Student: How does a binder cover a site where greasy and aromatic side chains lie among charged ones? The target is a sigma-70 family RNA polymerase sigma factor from Chthonomonas calidirosea, possibly just one domain.

Target: MGSSFFLSCQETGYDEEKFLLLIRRIAECLARRRKLPPQEVYDCGSEAVLLVLEQLREGETPCLQPQNWIKFVVKVVRNFQRRYQSRTKHEVLLDEGKEELLQLPDTAPTPEAALERKCTESLLYKAIEENLDDSLQAIFLAHFVEHVPLKELAALAGTTPDALCHRLQRARLRVRAWLERHGWDGEIP

Starting minibinder: SSEIIKYVLKEIKKFLVELVKEDGETYFVAKRKGEIYKIKVSDLDEDEYNRLLHKAILHYIFYYKEQ

Modelled complex:
């Protein structure tokens, strides 16, 4: 039966605002990771909240699938990105797009140090993408980037903290092995 | 606090970094032999934050210990 999260939300004076803010934060985090512009990140977060609210109104017990809020948000963001890419594919073809490389300020790291950090960052996120499914990637990013406690993420995913920790631990080991195979030696310069 | 941040980042290879949430605030806890520093996330600019974040993620990936 449904998640105690929803029962707590409705019956104990739980903060519906807090739940919806978590949904928005996660959607925006995923949208940023997918490189959507700031306005589109905001719009994507708003859409995720609205679609969650529609789910809640349609189902008398919307938590019949309690493990799915994370997967639901992943799907919303993916669909939003696809629509955005479809629109902008047309616009990009019309726009010449003179991207210029930023001039580095005096306080920026040296070119060699900056390149090294970019390569390490790219490799780290590639390792995560290659070794975690979409749902687990969303949980990982929400935890580390948005600072959402794992207990709350487990509840949103319809699972226990212990089960989530076990999944993350196995994924962690796969990421570590992947990084070791791809020449990463463990330090950020 | 700004000097602490600069010191930790200068010596970042020697620190183990964890992300910790306490009392509604988020901190990076940077530890090494005999030294512990708590650095509030809100005190960091984007570059400083990313460096500590990536170190914390790598610490988790390579050094996480089961409780």
């Amino acid at each position: 039966m449904g998640s105690s999260f929803f029962l707590s939300c409705q019956e104990t004076g739980y903060d519906e605002e807090k739940f919806l803010l978590l949904i928005r934060r996660i959607a925006e985090c995923l949208a940023r990771r997918r490189k959507l512009p700031p306005q589109e990140v905001y719009d994507c977060g708003s859409e995720a909240v609205l679609l969650v609210l529609e789910q809640l109104r349609e189902g008398e017990t919307p938590c019949l699938q309690p493990q799915n809020w994370i997967k639901f948000v992943v799907k919303v963001v993916r669909n939003f990105q696809r629509r955005y890419q479809s629109r902008t594919k047309h616009e990009v073809l019309l726009d010449e797009g003179k991207e210029e490389l930023l001039q580095l300020p005096d306080t920026a790291p040296t070119p060699e140090a900056a390149l090294e950090r970019k390569c390490t960052e790219s490799l780290l996120y590639k390792a995560i993408e290659e070794n975690l499914d979409d749902s687990l990637q969303a949980i990982f990013l929400a935890h580390f980037v948005e600072h959402v406690p794992l207990k709350e993420l487990a509840a949103l995913a319809g699972t226990t903290p212990d089960a989530l920790c076990h999944r993350l631990q196995r994924a962690r080991l796969r990421v570590r092995a992947w990084l070791e195979r791809h020449g990463w030696d463990g330090e950020i310069p | 606090s700004s000097e602490i941040i600069k010191y930790v980042l200068k010596e970042i290879k020697k620190f183990l970094v964890e992300l910790v949430k306490e009392d509604g605030e988020t901190y990076f806890v940077a530890k090494r032999k005999g030294e512990i520093y708590k650095i509030k996330v809100s005190d960091l600019d984007e570059d400083e934050y990313n460096r500590l974040l990536h170190k914390a993620i790598l610490h988790y990936i390579f050094y996480y210990k089961e409780q």

Tutor: It has to bury nonpolar surface without stranding charges. At the start, the binder's second helix lays Ile57, Leu58, Tyr60, Ile61 and Phe62 against the target. Every structure and binding effect here is a computed prediction, not a measurement.

Student: In what direction, if any, would p.Tyr60Arg move binding?

Tutor: Downward, by prediction. The binder's Tyr60 rests against the target's Phe140, Phe144 and Arg172, and with arginine no reliable complex emerges. Losing the ring and putting a positive charge beside Arg172 probably both hurt.

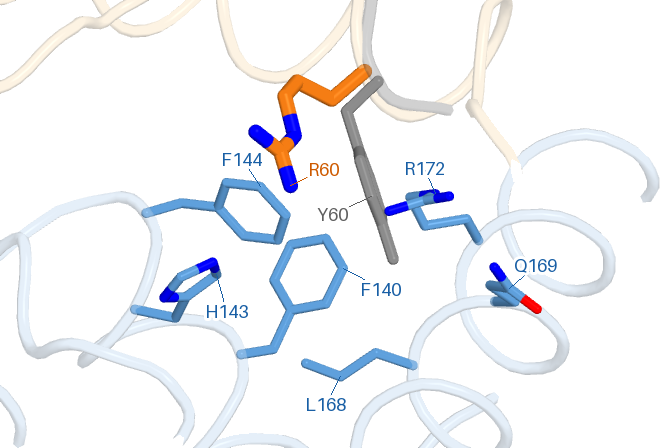
The p.Tyr60Arg site near Phe140, Phe144 and Arg172, with the old side chain gray, the new one orange and target residues blue. The close-ups each come from a single predicted structure, whose polar contacts are dashed; the text goes by what most predictions agree on, which may be fewer bonds.

Student: Should I expect p.Lys13Tyr to bind better or worse than the parent sequence?

Tutor: Neither; it is predicted to be about the same. Lys13, in the first helix, touches the target's Glu187, while tyrosine finds no lasting partner. That contact seems dispensable.

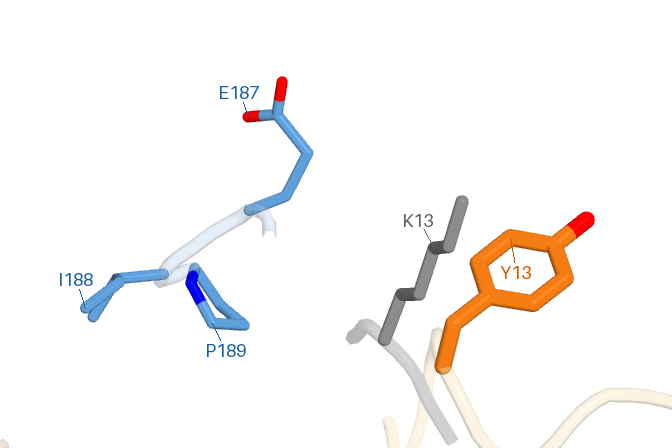
The p.Lys13Tyr substitution beside target Glu187, Ile188 and Pro189.

Student: Characterise the outcome of p.Thr26Tyr, p.Arg51Lys and p.Phe62Ile together.

Tutor: Impaired predicted binding, with no dependable placement. Thr26 only grazes the target's His147, and lysine keeps the positive charge near its Arg117. Branched isoleucine may fit poorly where Phe62 meets Arg176, Leu179, Glu180 and Trp184, but the causes cannot be separated.

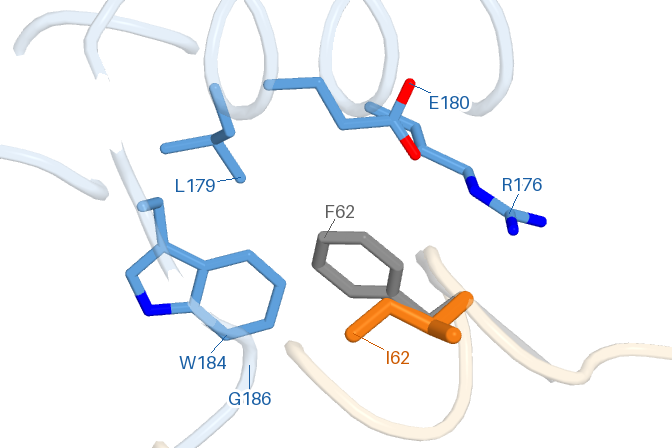
The p.Phe62Ile substitution among target Arg176, Leu179, Glu180 and Trp184.

Student: Which way do p.Leu19Met, p.Leu53Gln and p.Glu66Asp move binding?

Tutor: Predicted binding stays put. Met19, on the first strand, keeps leucine's contacts with the target's Phe144 and His147 and adds His143. Gln53 hydrogen-bonds to Tyr125 and the Phe144 backbone, and Asp66 to Gln169. The binder's His54 loses its bond to Tyr125, however, and new polar contacts may only repay the cost of shedding water.

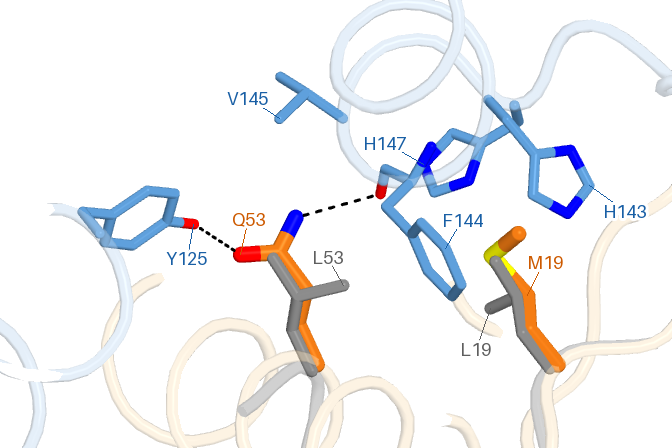
The p.Leu19Met and p.Leu53Gln substitutions near target Tyr125, Phe144 and His147.

Student: Is a variant with p.Leu53Lys, p.Lys55Phe and p.Ala56Tyr worth ordering?

Tutor: It is expected to bind about like the parent sequence. These helix positions go from glancing contact to resting on the target's Val145, Pro189 and Phe144, respectively. Extra contact at the margins seems to add little.

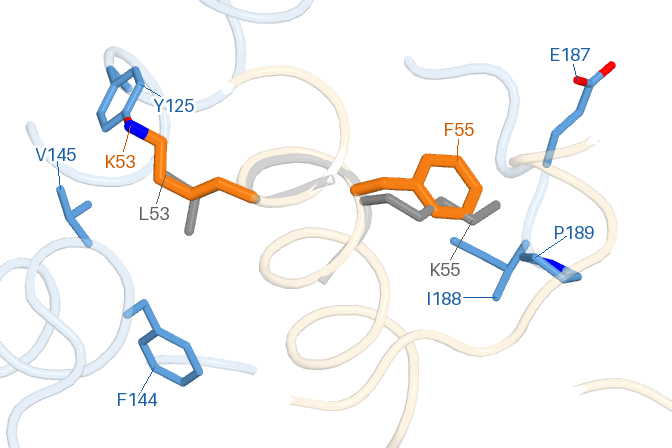
The p.Leu53Lys and p.Lys55Phe substitutions near target Val145 and Pro189.

Student: How would you characterise p.Phe62Met?

Tutor: Improved predicted binding, so it joins the parent sequence. Methionine stays against the target's Arg176, Glu180 and Trp184, though the backbone hydrogen bond to Arg176 goes. Elsewhere, the binder's Lys13 gains a salt bridge to Glu116 and its Ala56 settles against Phe144. A flexible nonpolar chain may let the helix seat better than a rigid ring does.

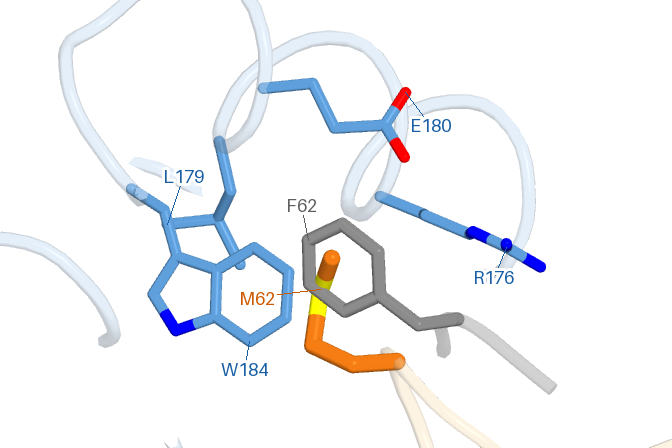
The p.Phe62Met substitution beside target Arg176, Glu180 and Trp184.

Student: Where do p.Leu19Met, p.Tyr49Phe and p.Leu53Arg take binding?

Tutor: Sharply downward in the prediction, leaving no credible complex. Leu19 lies on the target's Phe144 and His147, while Tyr49 and Leu53 brush Val145. Met19 is tolerated in the earlier combination, which casts suspicion on the lost hydroxyl or the bulky arginine, without isolating either.

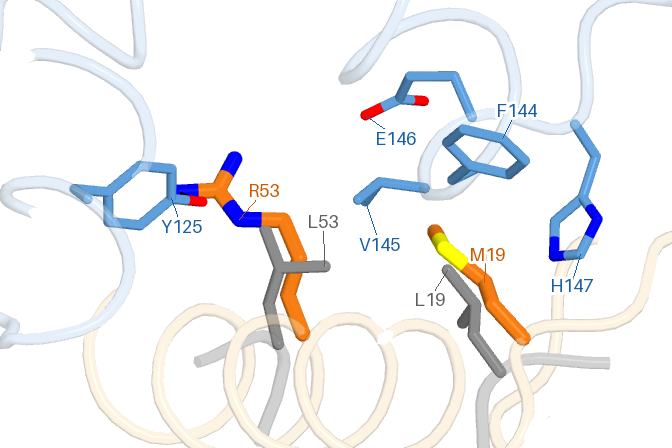
The p.Leu19Met and p.Leu53Arg substitutions near target Phe144, Val145 and His147.

Student: Would p.Glu46Gln, p.Tyr64Trp and p.Glu66Arg bind better or worse?

Tutor: Worse, as modelled. Trp64 lies against the target's Arg172 as tyrosine does, but the binder's Ile61 loses its backbone hydrogen bond to that arginine. Positions 46 and 66 lose faint contacts with Lys35 and Gln169. Removing acids near a basic surface may contribute.

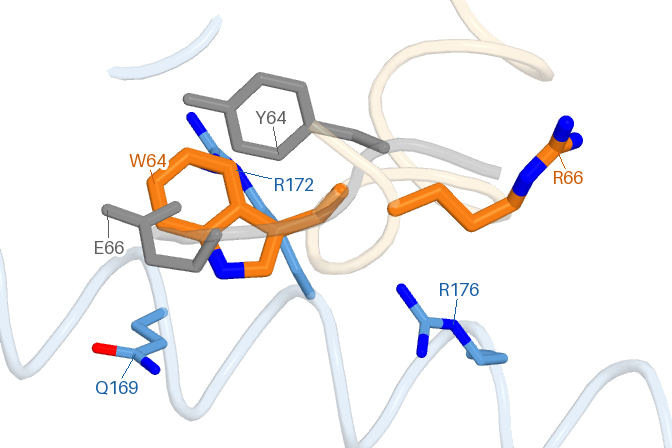
The p.Tyr64Trp and p.Glu66Arg substitutions near target Gln169, Arg172 and Arg176.

Student: Characterise p.Val20His, p.Leu58Phe and p.Tyr63Thr.

Tutor: Impaired computed binding, without a trustworthy pose. Val20 only skims the target's His147, but Leu58 sits against Leu124, and Tyr63 against Trp184 and Ile188. Phenylalanine could crowd its site, and threonine could leave nonpolar surface uncovered.

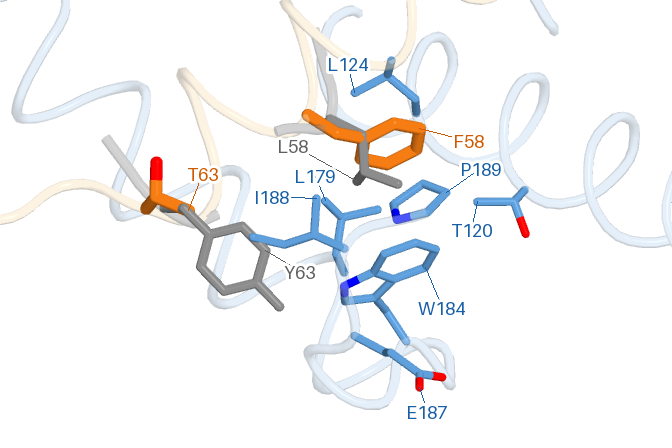
The p.Leu58Phe and p.Tyr63Thr substitutions near target Leu124, Trp184 and Ile188.

Student: In what direction would p.Lys13Leu, p.Thr26Tyr and p.Ala56Val move binding?

Tutor: Far downward, by prediction, with no settled arrangement. Leucine cannot keep Lys13's salt bridge to the target's Glu116, tyrosine adds bulk near His147, and valine suits a helix less than Ala56, which touches Phe144. The contacts don't single out a cause.

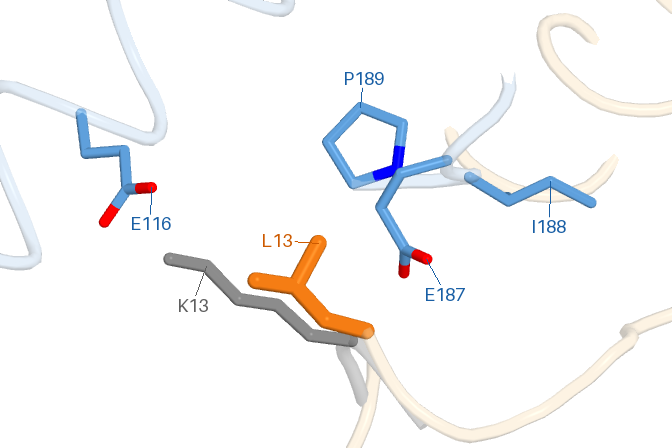
The p.Lys13Leu substitution laid onto the parent sequence's pose, with target Glu116 and Glu187.

Student: If I order p.Leu16Ser, what should I expect?

Tutor: Weaker predicted binding. Either side chain on this strand scarcely reaches the target, yet the binder's Leu58 loses contact with Leu124, and its Tyr64 with Arg172. Leu16 may support the fold that positions the helix.

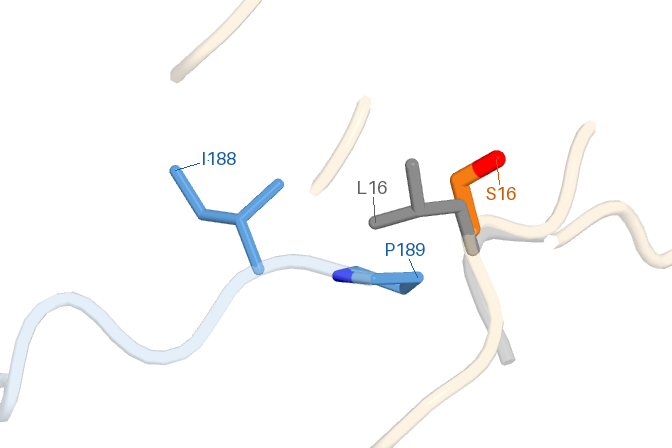
The p.Leu16Ser substitution near target Ile188 and Pro189.

Student: What is the outcome of p.Leu19Phe, p.Met62Lys and p.Tyr63Leu?

Tutor: Severely impaired predicted binding, and no convincing complex. Leu19's fit against the target's Phe144 changes, as does Tyr63's against Trp184 and Ile188. Lysine also brings positive charge to where Met62 meets Arg176. Any of these could be responsible.

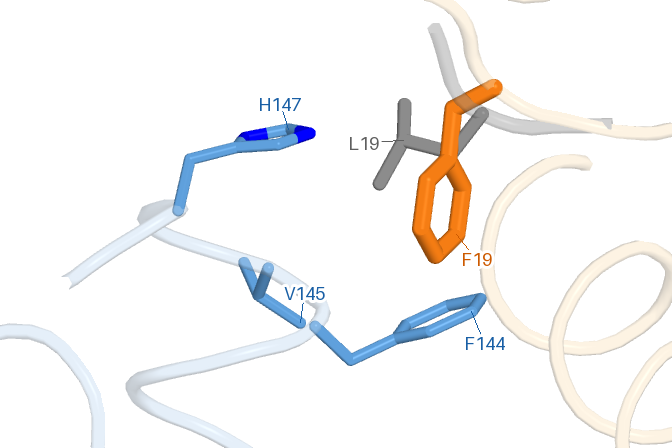
The p.Leu19Phe substitution laid onto the parent sequence's pose, with target Phe144, Val145 and His147.

Student: Which way does p.Arg51Glu move binding?

Tutor: Upward, by prediction, and it is carried forward. The binder's Arg51 lies against the target's Arg117, positive beside positive. Glutamate makes no persistent contact, so the gain probably reflects relief of repulsion.

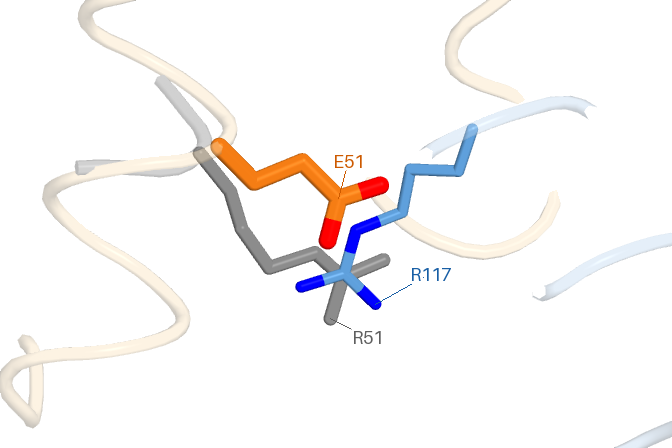
The p.Arg51Glu substitution near target Arg117.

Student: Does p.Thr26Asn bind better or worse than this parent sequence?

Tutor: About the same, as modelled, so threonine stays. On the second strand, Thr26 grazes the target's His147, and asparagine grazes Val145 too. Neither small polar side chain engages firmly.

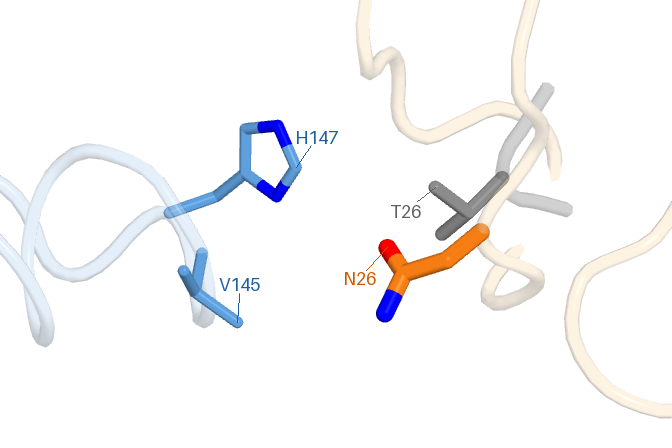
The p.Thr26Asn substitution near target Val145 and His147.

Student: Characterise p.Tyr63Lys.

Tutor: Greatly impaired predicted binding. Tyr63 covers the target's Trp184 and Ile188, and lysine yields no reliable pose. This substitution stands alone, so the ring seems important, and its loss may also explain the drops in variants carrying threonine or leucine here.

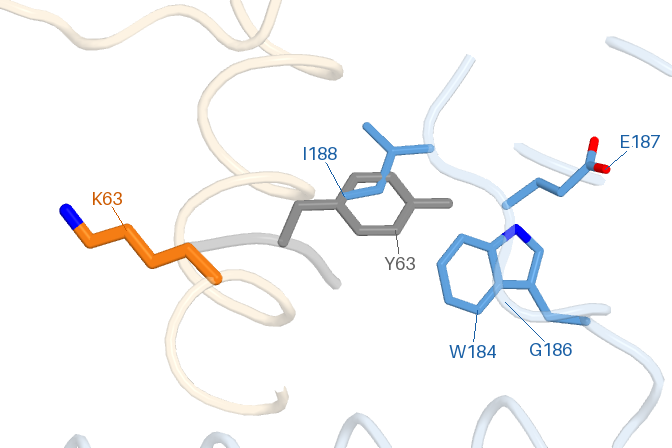
The p.Tyr63Lys substitution beside target Trp184 and Ile188.

Student: And the direction for p.Lys21Leu?

Tutor: Downward in the prediction. Lys21 touches the target's His147, and leucine adds His143 and Pro149. But the binder's Ala56 leaves Phe144, and its Met62 leaves Leu179. The strand may gain its grip at the helix's expense.

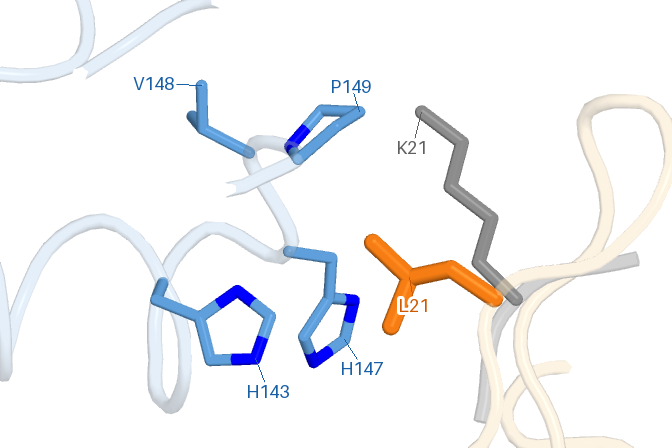
The p.Lys21Leu substitution, with the old binder laid onto the new pose, near target His143, His147 and Pro149.

Student: Would p.Ile12Leu, p.Leu19Pro and p.Thr26Asn together bind better or worse?

Tutor: Far better, by prediction, and all are kept. Position 12 has no stable target contact before or after. Pro19 keeps leucine's contact with the target's Phe144, adds Val145 and makes a backbone hydrogen bond to His147. Asn26 now hydrogen-bonds to Glu146, which also forms a salt bridge with the binder's Lys21. Asn26 alone changes little, so proline may reshape the strand to enable this pairing, though Leu12 could contribute.

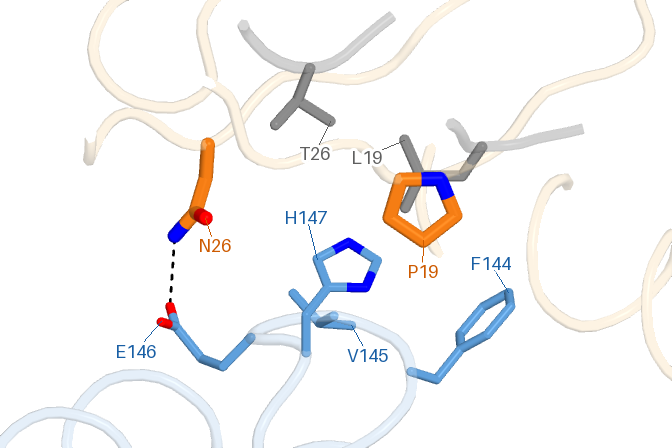
The p.Leu19Pro and p.Thr26Asn substitutions beside target Phe144, Val145, Glu146 and His147.

Student: Which design comes out best overall?

Tutor: That one, with a confidently modelled interface and far better predicted binding than the start. It carries p.Ile12Leu, p.Leu19Pro, p.Thr26Asn, p.Arg51Glu and p.Phe62Met.

Final sequence: SSEIIKYVLKELKKFLVEPVKEDGENYFVAKRKGEIYKIKVSDLDEDEYNELLHKAILHYIMYYKEQ

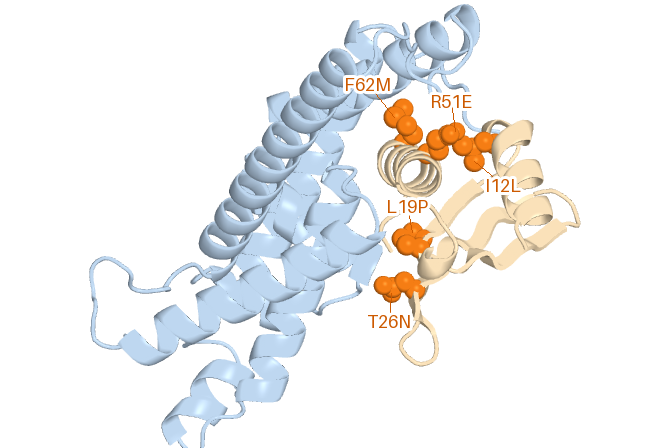
The final complex, with the target pale blue, the binder pale orange and side chains that differ from the start as orange spheres.

Student: So what does this target want from a binder?

Tutor: The predictions favor a helix with a nonpolar face: Ile57 and Leu58 against the target's Leu124, Ile61 against Val175, flexible Met62 against Arg176 and Trp184, and aromatic rings at 60 and 63, over Phe140 and Phe144 and over Ile188, respectively. On the strands, they favor Pro19 in combination with polar partners for the target's Glu146, namely Lys21 and Asn26. They disfavor positive charge at binder positions 51, 60 and 63, serine in place of Leu16, and added edge contacts that unseat the helix.